The target is a DUF5615 domain-containing protein from Betaproteobacteria, possibly one domain of it: MKILLDQGLPRTLATLLREIGWDVQHVSERGMSKAQDIAIIALAQKEQRMVVTLDADFHAHLAVSEAIGPSVLRIRMEGQKAEHLAPLIINVLSIAKDEINQGAMITLAKGKVHIKLLPISK

The starting binder is a nanobody, numbered sequentially along its chain: EVQLVESGGGLVQAGESLRLSCAASGSTSSILLTGWYRQPPGKQREGVAAIFSLGNPHYAESVKGRFAISKANAKNTVYLQMNSLRPEDTAVYYCKVVEESGEYWGQGTQVTVSS

Here is the predicted structure of the unmutated complex.
């Protein structure tokens, strides 16, 4: 897995996910702590990374552009520490591996995973 | 800081089992993940198994179904049960702990599997 974590997620989440052998970067490690969503999407497209975010705005950006990538995981849970998020992300991405490889918008809420293949329309 | 002591290594025949232990001491911070890594002769260190603080295990593909990682929180100890050992499992096995403030490695324990 190649993953870009946006600024809403803990930096230590990248450290934990790298320990399981995934190529994970946090935007702060790329000098992009204040980057807009469009810049994060562009970097993820260029490097063939999926994006993990808490932010609803990635859905809107993908829909307007009718993009087929990057894949995005939106986590709809607030106040979660890295040690709680890491196992959840690992489980969701393992289940949705094929959809992520095609291009998908994935939403994780408490107890629910929703997967929608890209492109999505507004 | 955290000090890590691995134990349980040794010489065994193919098909046998070993149980490695990683005892943590000196830690006053929350441990986020404990992992086992190995360095086969002449090769780079590679991940084997990890256990998150909440108990979720993760395994390298090469050891799934043969190795089991577990922890005893009351003892600050993480175990690696290694079943159906193969000569290619021969390596120095290292314990690693990740916490908010840093990463800590053990000194390693030798596992040798003869055919």
């Amino acid at each position: 897995m190649k993953i870009l974590l946006d600024q809403g997620l803990p930096r230590t989440l990248a450290t934990l996910l790298r320990e399981i052998g995934w190529d994970v970067q946090h935007v702060s490690e790329r000098g992009m702590s204040k980057a807009q969503d469009i810049a994060i999407i562009a970097l993820a497209q260029k490097e063939q990374r999926m994006v993990v975010t808490l932010d609803a705005d990635f859905h809107a950006h993908l829909a307007v552009s009718e993009a087929i990538g990057p894949s995005v995981l939106r986590i709809r849970m607030e106040g979660q520490k890295a040690e709680h998020l890491a196992p959840l992300i690992i489980n969701v991405l393992s289940i949705a591996k094929d959809e992520i490889n095609q291009g998908a918008m994935i939403t994780l809420a408490k107890g629910k995973v929703h997967i929608k293949l890209l492109p999505i329309s507004k | 800081e955290v000090q890590l002591v691995e134990s349980g290594g040794g010489l065994v025949q193919a098909g046998e089992s070993l149980r490695l232990s990683c005892a943590a001491s000196g830690s006053t911070s929350s441990i986020l993940l404990t992992g086992w890594y190995r360095q086969p002769p002449g090769k780079q260190r590679e991940g084997v198994a990890a256990i998150f603080s909440l108990g979720n295990p993760h395994y390298a593909e090469s050891v799934k179904g043969r190795f089991a990682i577990s922890k005893a929180n009351a003892k600050n100890t993480v175990y690696l049960q290694m079943n159906s050992l193969r000569p290619e499992d021969t390596a120095v096995y290292y314990c690693k702990v990740v916490e908010e403030s840093g990463e800590y490695w053990g000194q390693g324990t030798q596992v040798t599997v003869s055919s």

All structures here are models, and the effects on binding are predicted from them rather than measured.

## Round 1: S53Y

Binder Ser53, in CDR2, only grazes target Glu83, and S53Y replaces it with a large aromatic residue. The substitution is predicted to destabilize the complex, so the starting sequence remains the working design. The variant cannot be placed reliably on the target, which leaves its contacts unknown. There may be too little room for a ring here.

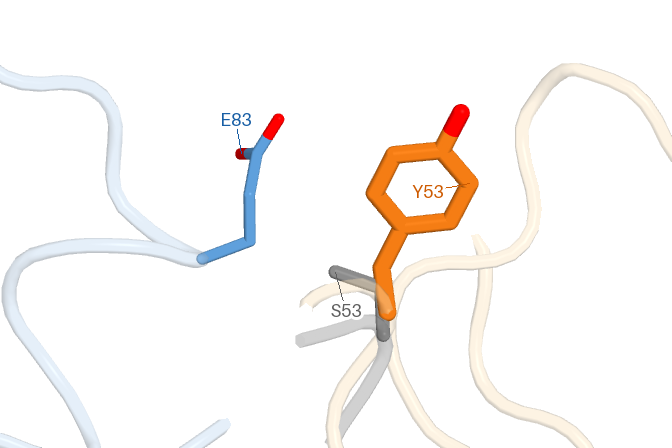
S53Y near target Glu83, with the old side chain in gray, the new one in orange and target residues in blue. Only one of the repeated predictions is pictured each time, with dashes for its possible hydrogen bonds; the discussion ignores those that don't recur across predictions.

## Round 2: L32I/E100Q

Binder Leu32, in CDR1, rests against target Leu16 and Glu83, while Glu100, in CDR3, brushes target Thr12. L32I/E100Q ranks worse and is dropped. No dependable binding geometry emerges. Isoleucine branches closer to the backbone than leucine and may fit less well, but the lost charge at position 100 could also be responsible.

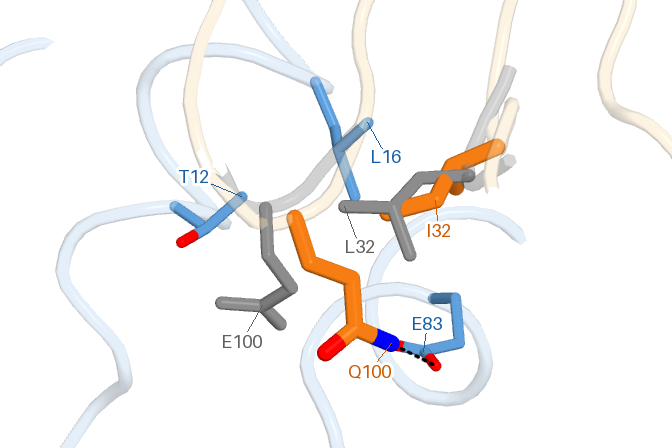
L32I/E100Q with target Thr12, Leu16 and Glu83.

## Round 3: L32F/L54I

This round enlarges binder Leu32, beside target Leu16 and Glu83, and reshapes CDR2's Leu54, which lies against target His84. The calculation disfavors the pair, and the working design is unchanged. The variant's placement is uncertain. Both positions stay hydrophobic, so shape is a plausible cause, though at which position is unclear.

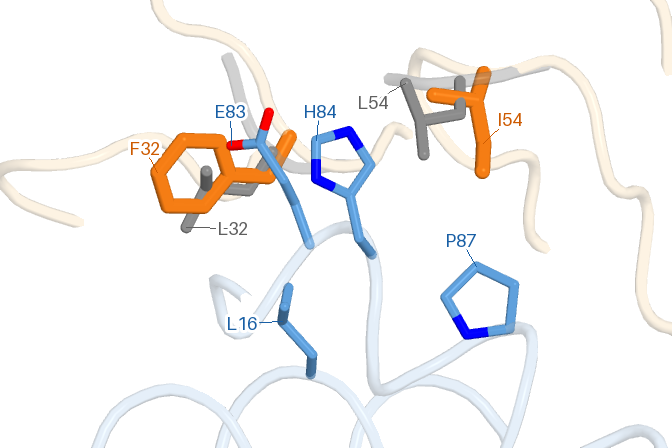
L32F/L54I with target Leu16, Glu83, His84 and Pro87.

## Round 4: L33F/L54I

Binder Leu33, in CDR1, contacts target Leu16 and Glu19. It becomes phenylalanine, while Leu54, next to target His84, again becomes isoleucine. The combination is computed to be unfavorable and is discarded. The model settles on no clear arrangement. A ring at position 33 might crowd the target helix, but L54I, shared with the previous round, could explain both results.

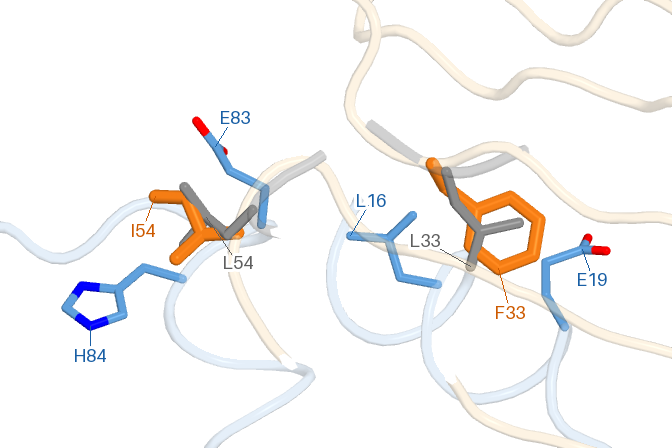
L33F/L54I with target Leu16, Glu19, Glu83 and His84.

## Round 5: F52Y/S53N/E103L

Binder Phe52, in CDR2, covers a hydrophobic patch of target Ile20, Ala86, Pro87 and Ile90. Ser53 skims target Glu83, and CDR3's Glu103 sits near the like-charged target Glu19. F52Y/S53N/E103L ranks lower and is not kept. Its contacts cannot be read with confidence. Removing a repulsion ought to help, but any gain may be outweighed by putting tyrosine's hydroxyl into a nonpolar patch or by enlarging residue 53.

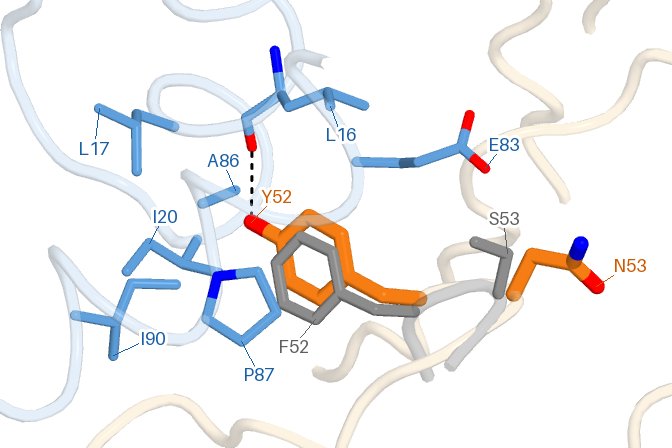
F52Y/S53N with target Leu16, Ile20, Glu83, Ala86, Pro87 and Ile90.

## Round 6: F52V/S53Y/E100H

Here binder Phe52, on the hydrophobic patch, shrinks to valine, while Ser53 and Glu100, lightly touching target Glu83 and Thr12 respectively, gain rings. The variant is predicted to destabilize the complex, and the starting sequence stays. Its position on the target is unresolved. Valine probably covers less of the patch, but S53Y was already disfavored alone, so the cost of F52V is unknown.

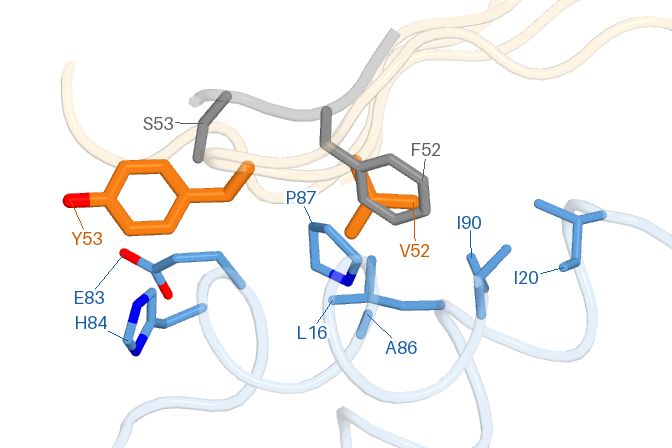
F52V/S53Y laid onto the earlier design's pose, with target Leu16, Ile20, Glu83, Ala86, Pro87 and Ile90.

## Round 7: L54T/H58Y/V98I

In CDR2, binder Leu54 meets target His84 and His58 meets target Ile20. In CDR3, Val98 lies against target Leu16 and Glu19. L54T/H58Y/V98I is favored by the calculation and becomes the working design.

Thr54 now touches Glu83 as well as His84, Tyr58 stays on Ile20, and Ile98 adds Thr15 to the old contacts. A small polar residue plausibly suits the polar Glu83 and His84, while tyrosine and isoleucine offer more nonpolar surface. This round alone cannot divide the credit.

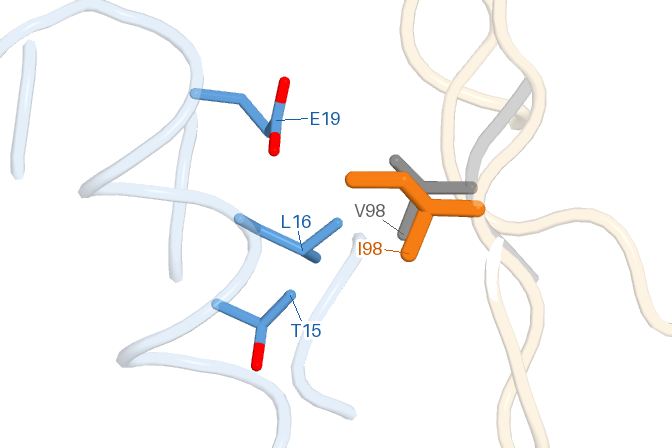
V98I with target Thr15, Leu16 and Glu19.

## Round 8: F52G/Y58E

In the working design, binder Phe52 contacts target Leu16, Ala86, Pro87 and Ile90, and Tyr58 leans on target Ile20. F52G/Y58E removes both rings. It ranks far worse and is set aside. No trustworthy complex is obtained. Glycine would leave the patch uncovered and glutamate would put a charge beside Ile20, and either could be costly.

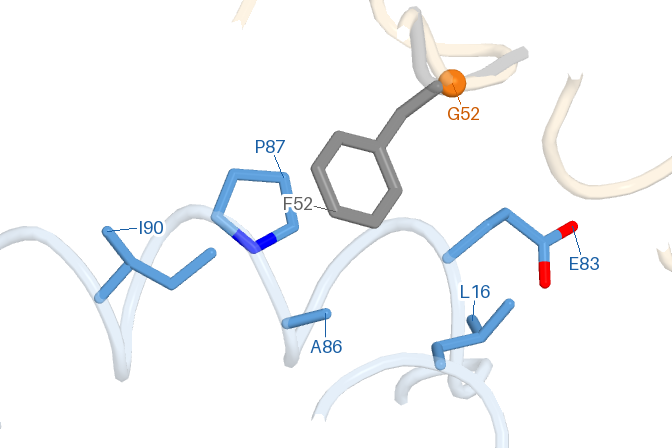
F52G laid onto the earlier design's pose, with target Leu16, Glu83, Ala86, Pro87 and Ile90.

## Round 9: T54L

Binder Thr54, against target Glu83 and His84, returns to its original leucine. This is computed to be strongly unfavorable, so threonine stays. The variant has no well-defined placement, but the comparison is informative because it undoes just one part of round 7. With Tyr58 and Ile98 present, threonine matters, perhaps because it is both compact and polar. Whether those other two substitutions help remains open.

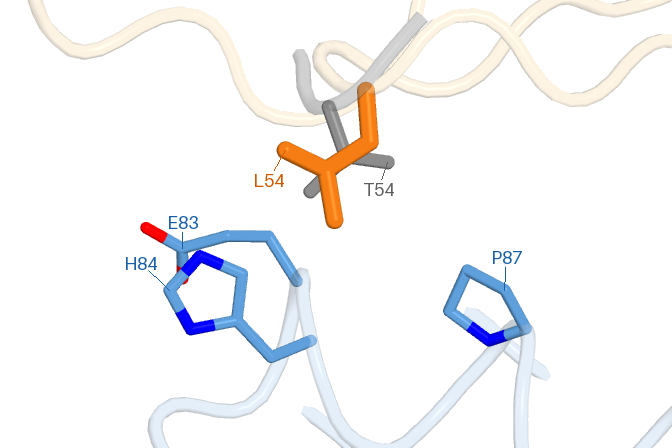
T54L with target Glu83, His84 and Pro87.

## Round 10: T54P/N56R/I98E

Binder Thr54 contacts target Glu83 and His84, CDR2's Asn56 rests on target Pro87, and Ile98 spans target Thr15, Leu16 and Glu19. T54P/N56R/I98E ranks much lower, leaving the working design as it is. The modelled interface is too uncertain to interpret. Proline could distort CDR2, arginine adds bulk, and Glu98 could repel target Glu19, but these effects cannot be separated.

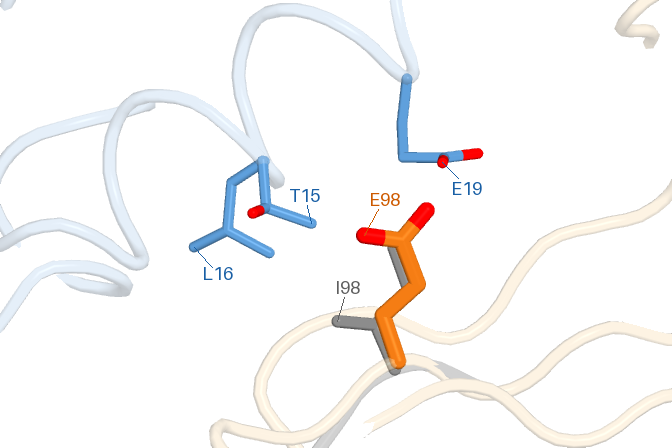
I98E laid onto the earlier design's pose, with target Thr15, Leu16 and Glu19.

## Round 11: L32V/N56D/K96D

This round shortens binder Leu32, beside target Leu16 and Glu83, and makes Asn56, on target Pro87, acidic. It also reverses the charge of CDR3's Lys96, which forms a salt bridge with target Glu19. The set is predicted to destabilize the complex greatly and is dropped. No reliable arrangement is found. Turning an attraction to Glu19 into a repulsion is the obvious suspect, although the other substitutions may contribute.

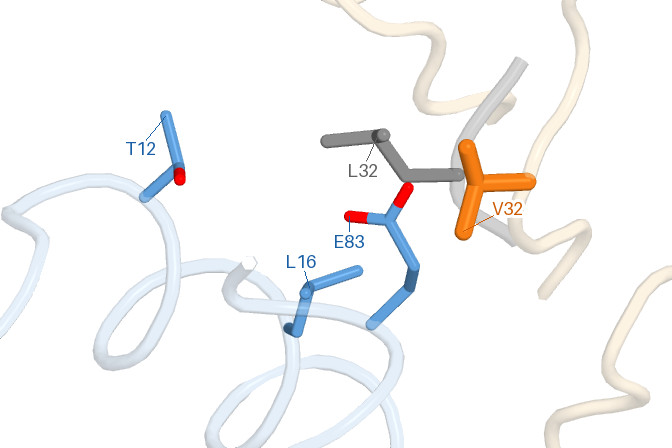
L32V with target Thr12, Leu16 and Glu83.

## Round 12: I98P/E99Q

Binder Ile98 lies along target Thr15, Leu16 and Glu19, whereas its neighbor Glu99 has no consistent partner on the target. I98P/E99Q ranks better, and both substitutions enter the working design.

Pro98 retains only the Glu19 contact, and Gln99 just reaches Thr15, so the contacts do not explain the gain. Proline may hold CDR3 in a suitable shape, or losing a negative charge may ease the approach to Glu19's helix.

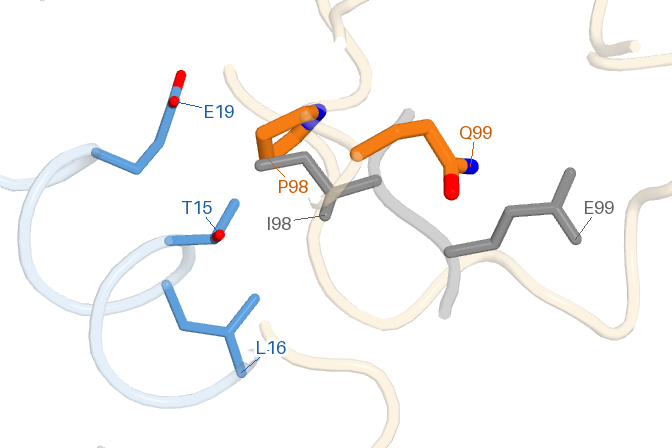
I98P/E99Q with target Thr15, Leu16 and Glu19.

## Round 13: L32T/K96S

Binder Leu32 sits against target Leu16 and Glu83, and Lys96 both lies against target Glu19 and pairs with its charge. L32T/K96S makes each small and polar. The calculation strongly disfavors this, and it is not carried forward. The variant's docking is uncertain. Serine cannot form the salt bridge, and threonine offers Leu16 less hydrophobic surface. As in round 11, the two positions change together, so neither can be singled out.

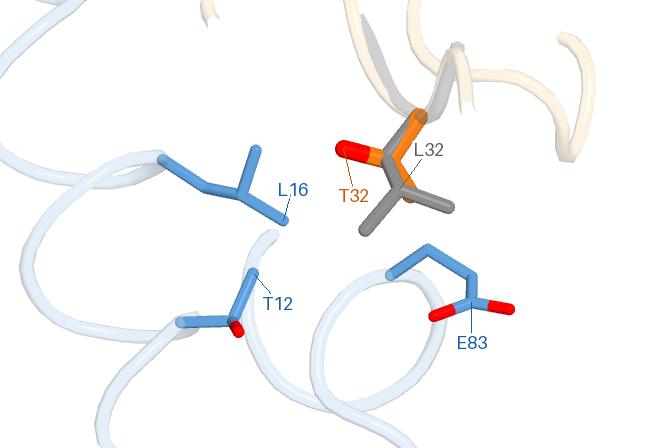
L32T laid onto the earlier design's pose, with target Thr12, Leu16 and Glu83.

## Round 14: N56R

Binder Asn56, which rests on target Pro87, now changes to arginine on its own. The variant ranks far lower, and asparagine is retained. Arg56 still contacts Pro87, so the contacts do not account for the drop. A long, charged side chain may be awkward beside this small nonpolar residue. Keeping a contact does not guarantee keeping the predicted stability.

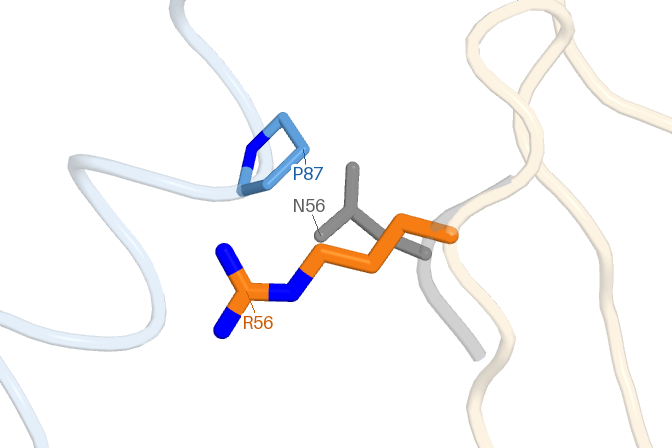
N56R with target Pro87.

## Round 15: L33Q

L33Q puts a polar amide in place of binder Leu33, which contacts target Leu16 and Glu19. It is computed to be highly unfavorable, and the working design keeps leucine. Although the variant cannot be positioned with confidence, this single substitution shows that the predictions depend on position 33. Leucine's nonpolar branch probably fits against Leu16 in a way glutamine cannot.

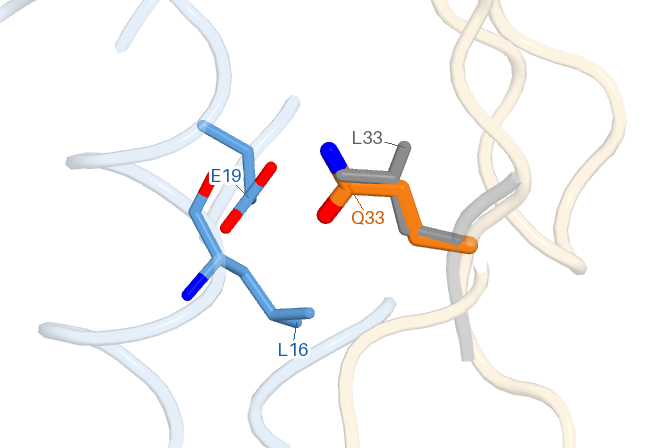
L33Q with target Leu16 and Glu19.

## Round 16: Q99Y

Binder Gln99, in slight contact with target Thr15, becomes tyrosine. Q99Y is predicted to stabilize the complex and joins the working design. Tyr99 also only grazes Thr15, so its direct contact offers little explanation. The ring may instead influence how CDR3 sits.

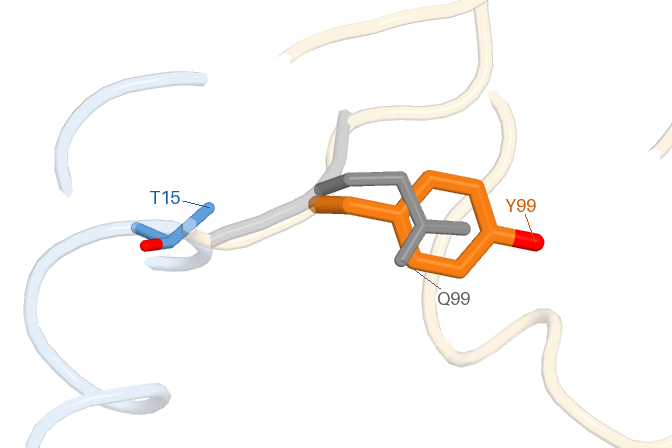
Q99Y with target Thr15.

## The resulting design

The best design carries L54T/H58Y/V98P/E99Y relative to the start: EVQLVESGGGLVQAGESLRLSCAASGSTSSILLTGWYRQPPGKQREGVAAIFSTGNPYYAESVKGRFAISKANAKNTVYLQMNSLRPEDTAVYYCKVPYESGEYWGQGTQVTVSS

It ranks far better than the starting nanobody, and its predicted interface is moderately confident.

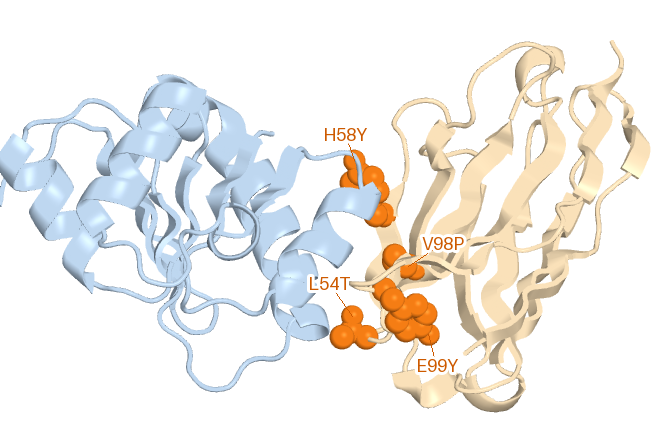
The whole final complex, with the target in pale blue, the binder in pale orange and side chains that differ from the start as orange spheres.

## What this target wants from a binder

The predictions favor hydrophobic coverage of the target's helical surface. Binder Leu32 and Leu33 meet target Leu16, Phe52 covers Leu16, Ala86, Pro87 and Ile90, and Tyr58 lies on Ile20 and Ile90. The evidence for a nonpolar residue is clearest at position 33. Every replacement at 32 or 52 is also disfavored, though always alongside other substitutions.

Target Glu19 is the polar anchor in the model. Binder Lys96 forms a salt bridge with it, and framework Tyr37, never varied, hydrogen-bonds to its side chain and backbone. Binder Glu103 remains a like charge nearby, with no isolated test of its removal. Binder Glu100 ends up against target Arg11 and Thr12, hydrogen-bonding to the latter's side chain and backbone.

Elsewhere, the calculation prefers small, polar threonine at binder position 54, against target Glu83 and His84, and asparagine over arginine at 56, on target Pro87. In CDR3 it favors tyrosine at 99 and, as part of a paired change, proline at 98. The predictions argue against tyrosine at 53, leucine at 54, arginine at 56 and glutamine at 33 and, less directly, against giving up the ring at 52 or the positive charge at 96.